Scientist: The target is a DUF2442 domain-containing protein from Bifidobacterium: MCDGVVLVTDAVPLDGHRVAIRFSDGYSGVLDMAKYFGYPAFAGLNDPAVFATARAGLGTVLWGDGDIDVAPDTAREEAVPLGA

The starting design is a 93-residue minibinder: SRRRVAELRRRMEELARKIEAAKEFSEETLKELYVLLLAIQSEGNRRGYPSGLMKDFGKILEAPPAEALVRMRPLAQKAIGKADAVIAAIDAQ

The predicted pose of the binder on its target:
Amino acid sequence: MCDGVVLVTDAVPLDGHRVAIRFSDGYSGVLDMAKYFGYPAFAGLNDPAVFATARAGLGTVLWGDGDIDVAPDTAREEAVPLGA
Amino acid sequence: SRRRVAELRRRMEELARKIEAAKEFSEETLKELYVLLLAIQSEGNRRGYPSGLMKDFGKILEAPPAEALVRMRPLAQKAIGKADAVIAAIDAQ
């Protein structure tokens, strides 16, 4: 069940609406949030104070009080690998 | 991938019935809930929906077992509702 799922274990906000992410399998990547700003539910990330709250939580990337979140599957598919 | 979201919805419905019938907290059931919440969240994220589901799940992890079981029930229902919203968004395209 959980064995086949990679999880976010660390997330750090970067300049340019990017987030550095580490996954449970040791993979590291950078997620660019720019595409999400067109969605109303993610618009809060345009506030630099909110974006700066990016962190790992419960295997996901969280912002704010946790109302804005990105699942590990999505983050993994969209992140640009650091070791590439 | 309407078919995948419908499958996740069905699996969450089955789990919701298991949770509803449960007399005691089960870590196995909690793990099943977590995996399905992540999968539903991922499908929603692809369509611009943050879920808020992990915030609620975090509160369950902080609760004692009897309270955790009670909190699992409405979270499973909320996840079904999120899956329905994603399906409706796909059907409207």
């Amino acid at each position: 069940m959980c064995d086949g799922v990679v999880l976010v274990t660390d997330a750090v906000p970067l300049d340019g609406h990017r987030v550095a992410i580490r996954f449970s399998d040791g993979y590291s990547g950078v997620l660019d949030m720019a595409k999400y700003f067109g969605y109303p539910a993610f618009a809060g990330l345009n506030d630099p104070a909110v974006f700066a709250t990016a962190r790992a939580g419960l295997g996901t990337v969280l912002w704010g009080d946790g109302d804005i979140d990105v699942a590990p599957d999505t983050a993994r598919e969209e992140a640009v690998p650091l070791g590439a | 991938s309407r078919r995948r979201v419908a499958e996740l919805r069905r699996r969450m419905e089955e789990l919701a019935r298991k949770i509803e019938a449960a007399k005691e907290f089960s870590e196995e059931t909690l793990k099943e809930l977590y995996v399905l919440l992540l999968a539903i969240q991922s499908e929603g994220n692809r369509r611009g929906y943050p879920s808020g589901l992990m915030k609620d799940f975090g509160k369950i992890l902080e609760a004692p077992p009897a309270e955790a079981l009670v909190r699992m029930r409405p979270l499973a229902q909320k996840a079904i509702g999120k899956a329905d919203a994603v399906i409706a968004a796909i059907d409207a395209q």

How does it sit?

Colleague: Its second helix runs from Tyr34, against target Leu7 and Leu58, to Arg46, beside target Glu77. The following loop meets target Asp69, and the third helix contributes Met54 and Lys55. All structures and binding changes here are computed, not measured.

Scientist: The first trial is Val35Trp, in the second helix, where valine rests against target Met1 and Cys2. Would you estimate that it strengthens, weakens or preserves binding?

Colleague: Preserves it, by this prediction. Tryptophan reaches target Cys2, Val5 and Leu7 without evident benefit, so the start remains the incumbent.

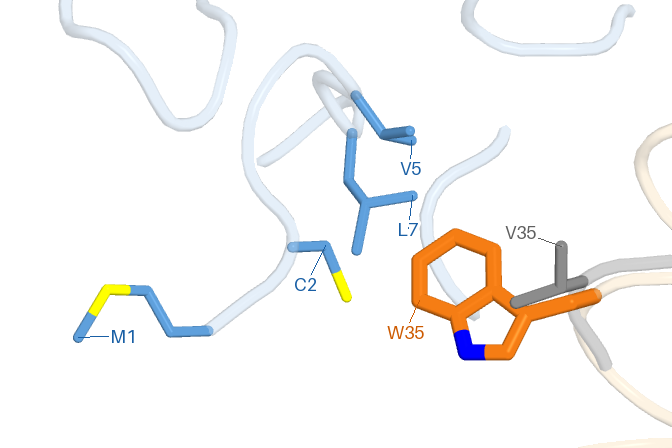
Val35Trp, with the old side chain gray, the new one orange, and target Met1, Cys2, Val5 and Leu7 blue. Each close-up shows one of several predicted models, with close polar atoms joined by dashes; the description keeps to bonds found in a majority of the models.

Scientist: Binder Lys31 grazes target Cys2, while Tyr34 packs against target Leu7 and Leu58, hydrogen-bonding to the latter's backbone. Is binding better with Lys31Phe+Tyr34Phe?

Colleague: No, it is predicted to be far worse, and no reliable placement emerges. Losing the tyrosine hydroxyl may matter, but either mutation could be responsible.

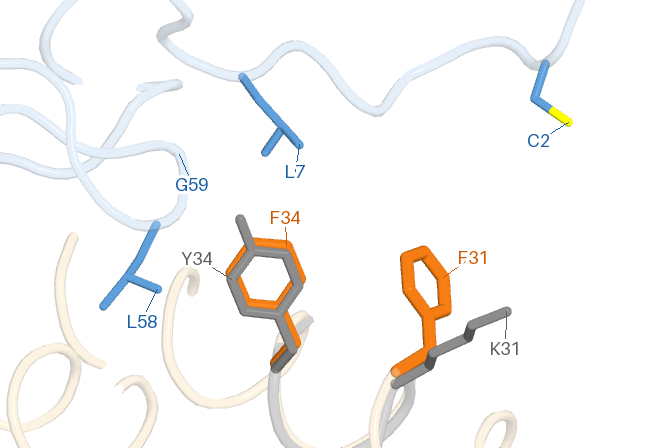
Lys31Phe+Tyr34Phe with target Cys2, Leu7, Leu58 and Gly59.

Scientist: Binder Glu32 has no stable contact, and Arg46 forms a salt bridge with target Glu77. Would Glu32Ile+Arg46Asn bind less well than the incumbent?

Colleague: No, about as well in the model, so the incumbent stays. Ile32 finds no steady partner, and Asn46 only brushes target Tyr39 and Thr74. The salt bridge appears dispensable.

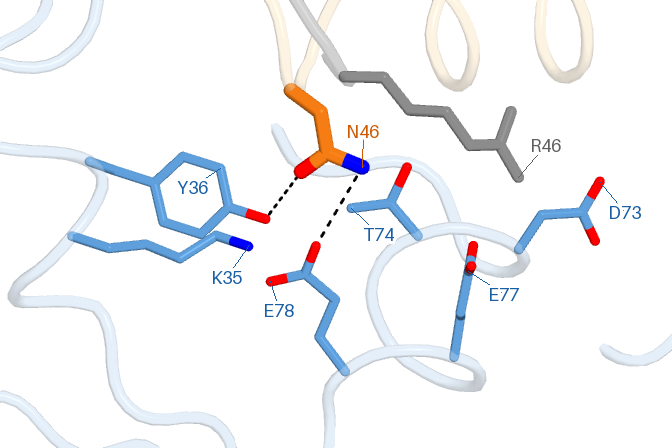
Arg46Asn with target Tyr36, Thr74 and Glu77.

Scientist: In the binder's loop, Ser51 hydrogen-bonds to target Asp69 through both backbone and side chain. Does Ser51Tyr make the binder less effective?

Colleague: No, about equally effective as predicted, and it isn't kept. Tyrosine loses both bonds and skims target Asp67. New bonds from binder Gln41 and Ser42 to the target's backbone may compensate.

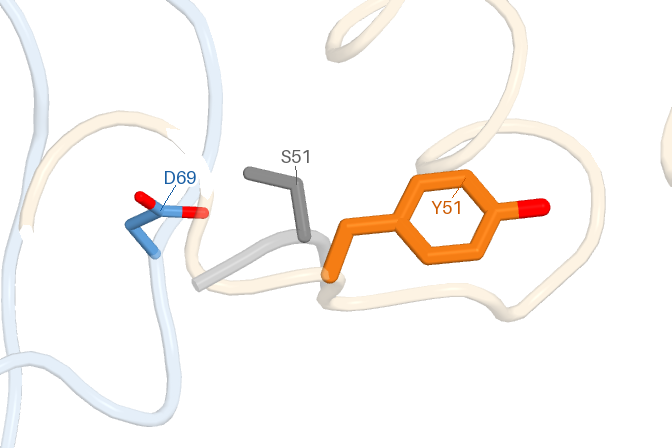
Ser51Tyr with target Asp69.

Scientist: Binder Ser42 hydrogen-bonds to target Thr74, and Leu53, in the loop, grazes target Asp69. Does Ser42Trp+Leu53Thr strengthen binding?

Colleague: No, predicted binding gets far weaker, with no dependable arrangement of the complex. Tryptophan may be too bulky here, or threonine may unsettle the loop.

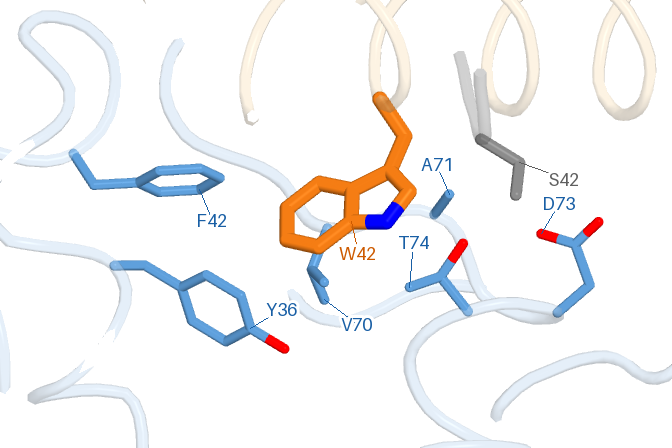
Ser42Trp with target Ala71, Asp73 and Thr74.

Scientist: Ser42Gln+Tyr49Met changes that same serine and a loop tyrosine lightly touching target Phe42. With only those differences, would binding stay the same?

Colleague: No, it is predicted to increase greatly, making this the incumbent. Gln42 lies against target Asp73, while Met49 still only grazes target Phe42. Binder Gln41 gains target Thr60, and Asn45 trades packing against target Val70 for a hydrogen bond to Thr74. The helix may seat better, though neither mutation can claim sole credit.

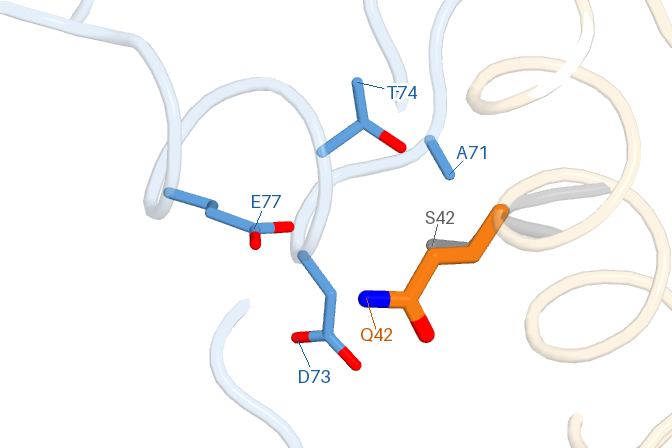
Ser42Gln with target Ala71, Asp73, Thr74 and Glu77.

Scientist: Binder Gln41 now contacts target Thr60, Val70 and Ala71 and hydrogen-bonds to Asp69. Gly58, in the binder's third helix, just reaches target Leu58. What is your estimate for Gln41Asp+Gly58Ser?

Colleague: Much weaker binding, by this prediction. Ser58 settles against target Leu58, but Asp41 puts negative charge beside target Asp69, which also loses its bond to binder Gly52. Repulsion is a likely contributor.

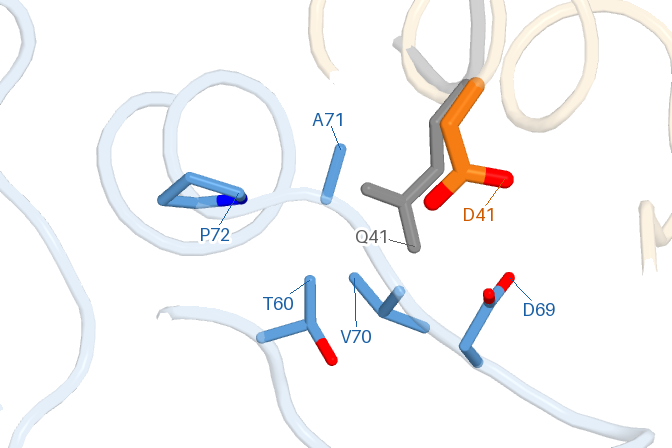
Gln41Asp with target Thr60, Asp69, Val70 and Ala71.

Scientist: Arg46Lys+Gly48Leu replaces the arginine paired with target Glu77 and a loop glycine skimming target Tyr39, Ala41 and Phe42. Does it bind better?

Colleague: No, far worse, as modelled. Lys46 holds no steady contact, Leu48 presses against target Tyr36 and Tyr39, and binder Pro50 leaves target Ile68. Since losing the salt bridge is tolerated with asparagine, I suspect the leucine displaces the loop.

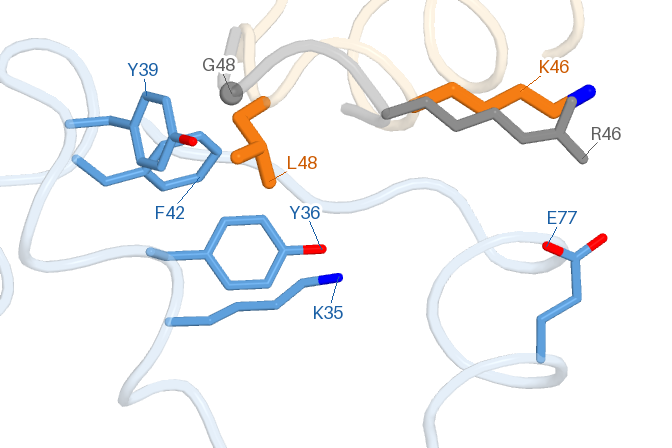
Arg46Lys+Gly48Leu with target Tyr36, Tyr39, Phe42 and Glu77.

Scientist: Arg47, ending the binder's second helix, scarcely meets target Tyr39. Would Arg47Gln bind less well than the incumbent?

Colleague: No, it is expected to bind better, and is carried forward. Glutamine makes the same faint contact, so the contacts don't explain the gain.

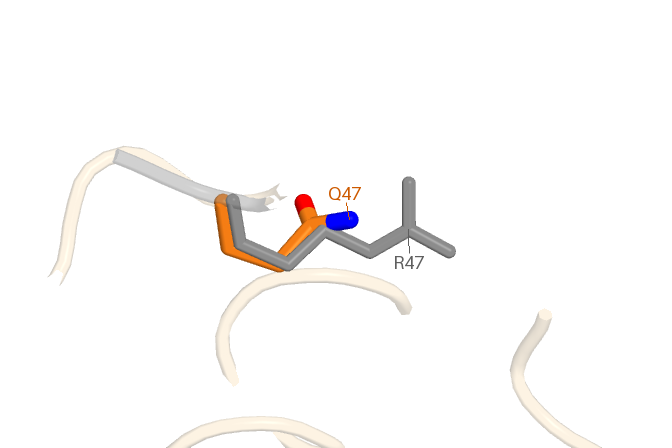
Arg47Gln, with no target residue near enough to draw.

Scientist: Binder Val35 now rests on target Cys2, and Gly48 still skims target Tyr39, Ala41 and Phe42. Does Val35Phe+Gly48Met make the binder less effective?

Colleague: Yes, less effective, by prediction. Phe35 contacts target Met1 and Val5, and Met48 target Tyr36 and Tyr39. Binder Tyr34 loses some packing and Asn45 its bond to target Thr74, suggesting that the added bulk shifts the helix.

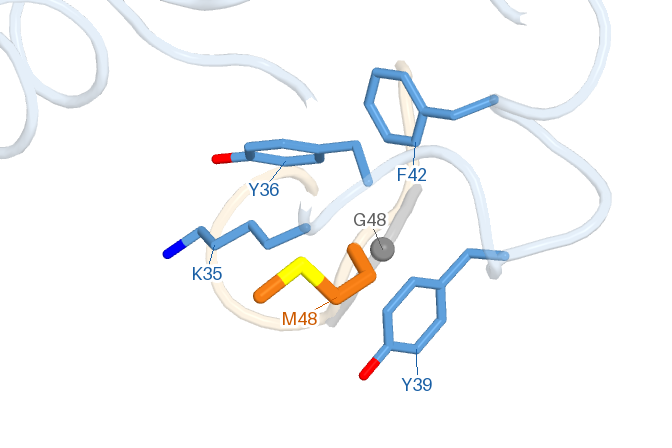
Gly48Met with target Lys35, Tyr36, Tyr39 and Phe42.

Scientist: Neither Gly44, in the binder's second helix, nor Ala66, in its fourth, steadily touches the target. Does Gly44Ala+Ala66Pro strengthen binding?

Colleague: Yes, computed binding strengthens, and this becomes the incumbent. Neither new residue makes a lasting contact. Alanine favors helices more than glycine does and may steady this one, but its effect isn't isolated.

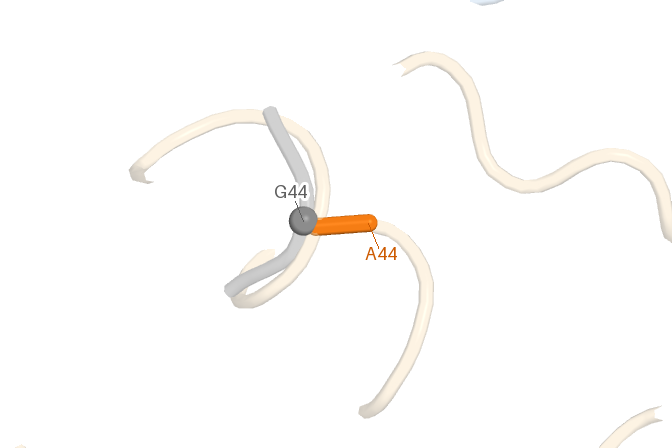
Gly44Ala, with no target residue within drawing range.

Scientist: Binder Gln41 still spans target Thr60 and Asp69 through Ala71. Binder Asn45 hydrogen-bonds to target Thr74 and the backbones of Asp69 and Ala71. Would binding remain the same with Gln41Asn+Asn45Ser?

Colleague: No, it is predicted to fall sharply. Asn41 retains only target Ala71, and Ser45 loses the bonds to target Asp69 and Thr74. The shorter side chains probably lack the reach.

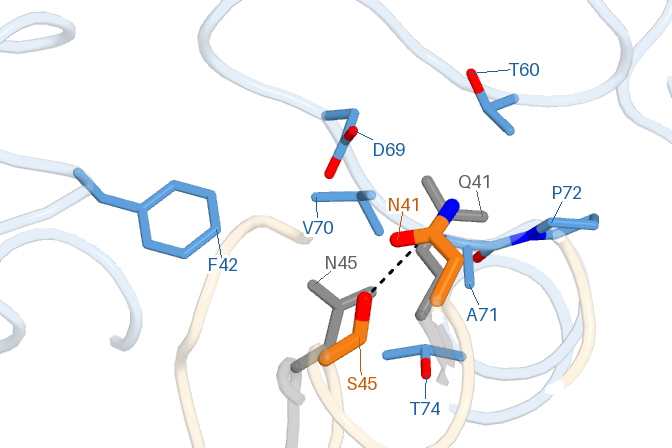
Gln41Asn+Asn45Ser with target Thr60, Asp69, Ala71 and Thr74.

Scientist: Lys31Leu+Gln41His changes that glutamine and a lysine now grazing target Met1. Does it strengthen, weaken or preserve binding?

Colleague: Weakens it greatly, by this prediction. Leu31 rests against target Met1. His41 bonds to the backbone of target Ala71 but gives up Thr60 and the Asp69 bond, while binder Met54 loses target Leu62 and Asp69. The rigid ring may fit less comfortably than glutamine.

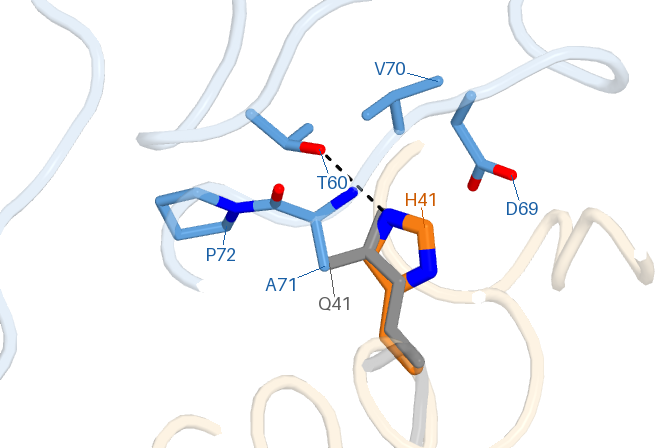
Gln41His with target Thr60, Asp69, Val70 and Ala71.

Scientist: Pro50, in the binder's loop, nestles against target Ala41, Phe42 and Ile68. Is binding better with Pro50Gly?

Colleague: No, far worse in the model. Glycine merely brushes target Ala41, Phe42 and Asp69, and binder Met54 again loses packing. Proline probably supplies both a nonpolar surface and loop rigidity.

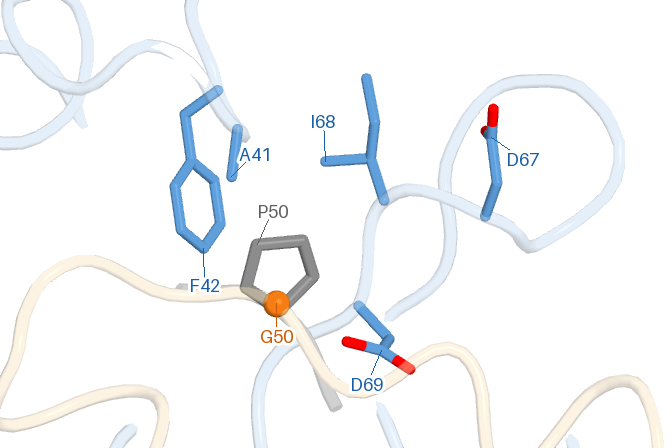
Pro50Gly with target Ala41, Phe42, Ile68 and Asp69.

Scientist: Gln41His+Gly48Ile replaces the glutamine bonded to target Asp69 and the glycine near target Tyr39. Would it bind less well than the incumbent?

Colleague: Yes, far less well, as predicted, although His41 keeps glutamine's contacts this time. Ile48 meets target Tyr36, Tyr39 and Phe42, while binder Tyr34, Asn45 and Pro50 each lose an interaction. Crowding at the loop may be responsible, though histidine could contribute.

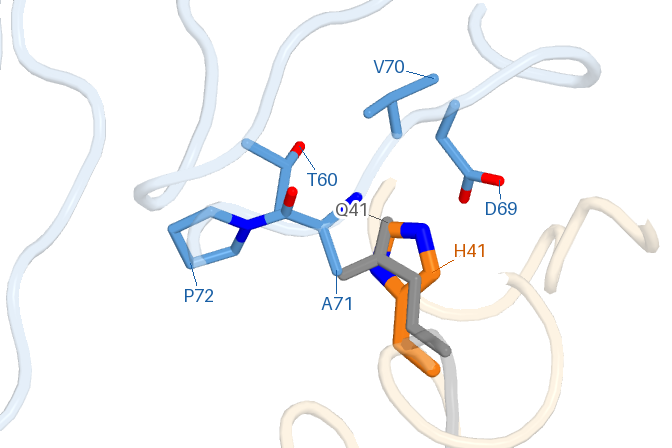
Gln41His with target Thr60, Asp69, Ala71 and Pro72.

Scientist: Gly48Leu+Leu53His changes that glycine and the leucine grazing target Asp69. Does it render the binder less effective?

Colleague: Yes, far less effective, by prediction. His53 still hardly touches target Asp69, and Leu48 contacts target Tyr36 and Tyr39. Binder Tyr34, Val35 and Met54 lose packing, again suggesting a displaced interface.

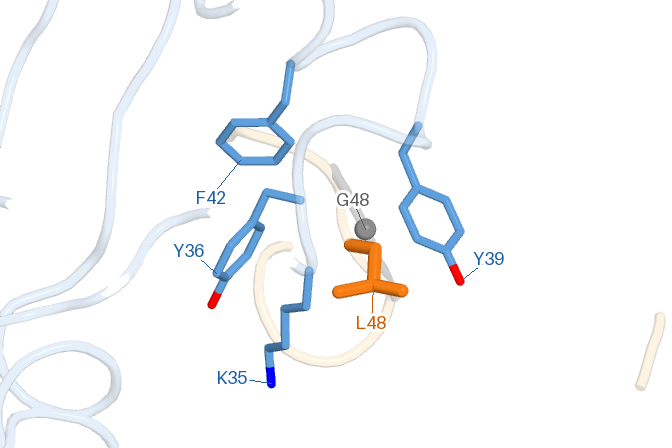
Gly48Leu with target Lys35, Tyr36, Tyr39 and Phe42.

Scientist: Which design comes out best?

Colleague: The one carrying Ser42Gln+Gly44Ala+Arg47Gln+Tyr49Met+Ala66Pro, predicted to bind far better than the start, with a confidently modelled interface: SRRRVAELRRRMEELARKIEAAKEFSEETLKELYVLLLAIQQEANRQGMPSGLMKDFGKILEAPPPEALVRMRPLAQKAIGKADAVIAAIDAQ

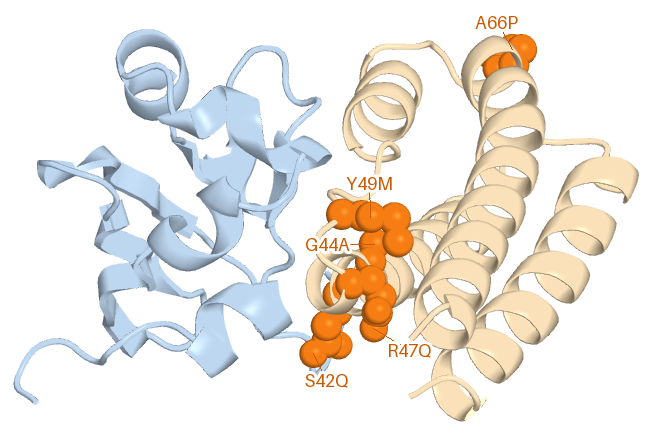
The final complex, with the target pale blue, the binder pale orange and the changed side chains as orange spheres.

Scientist: What does this target want from a binder?

Colleague: The predictions favor neutral amides at the center: binder Gln41 and Asn45 reaching target Asp69 through Ala71, with Gln42 beside target Asp73 and Glu77. Around them they favor nonpolar packing, with Tyr34 and Met54 on target Leu58, Leu38 on target Pro72, and Pro50 on target Phe42 and Ile68. Binder Lys55 pairs with target Asp65, though it, Leu38 and Met54 are never varied. Gln47 and the Ala44 and Pro66 pair help with little or no contact, while binder positions 35, 46 and 51 tolerate some change.

They disfavor glycine at binder position 50 and, on evidence from paired mutations only, acidic, shorter or ring-shaped side chains at 41, serine at 45, tryptophan at 42, loss of the Tyr34 hydroxyl and bulk at 48, where added contacts repeatedly come with losses elsewhere.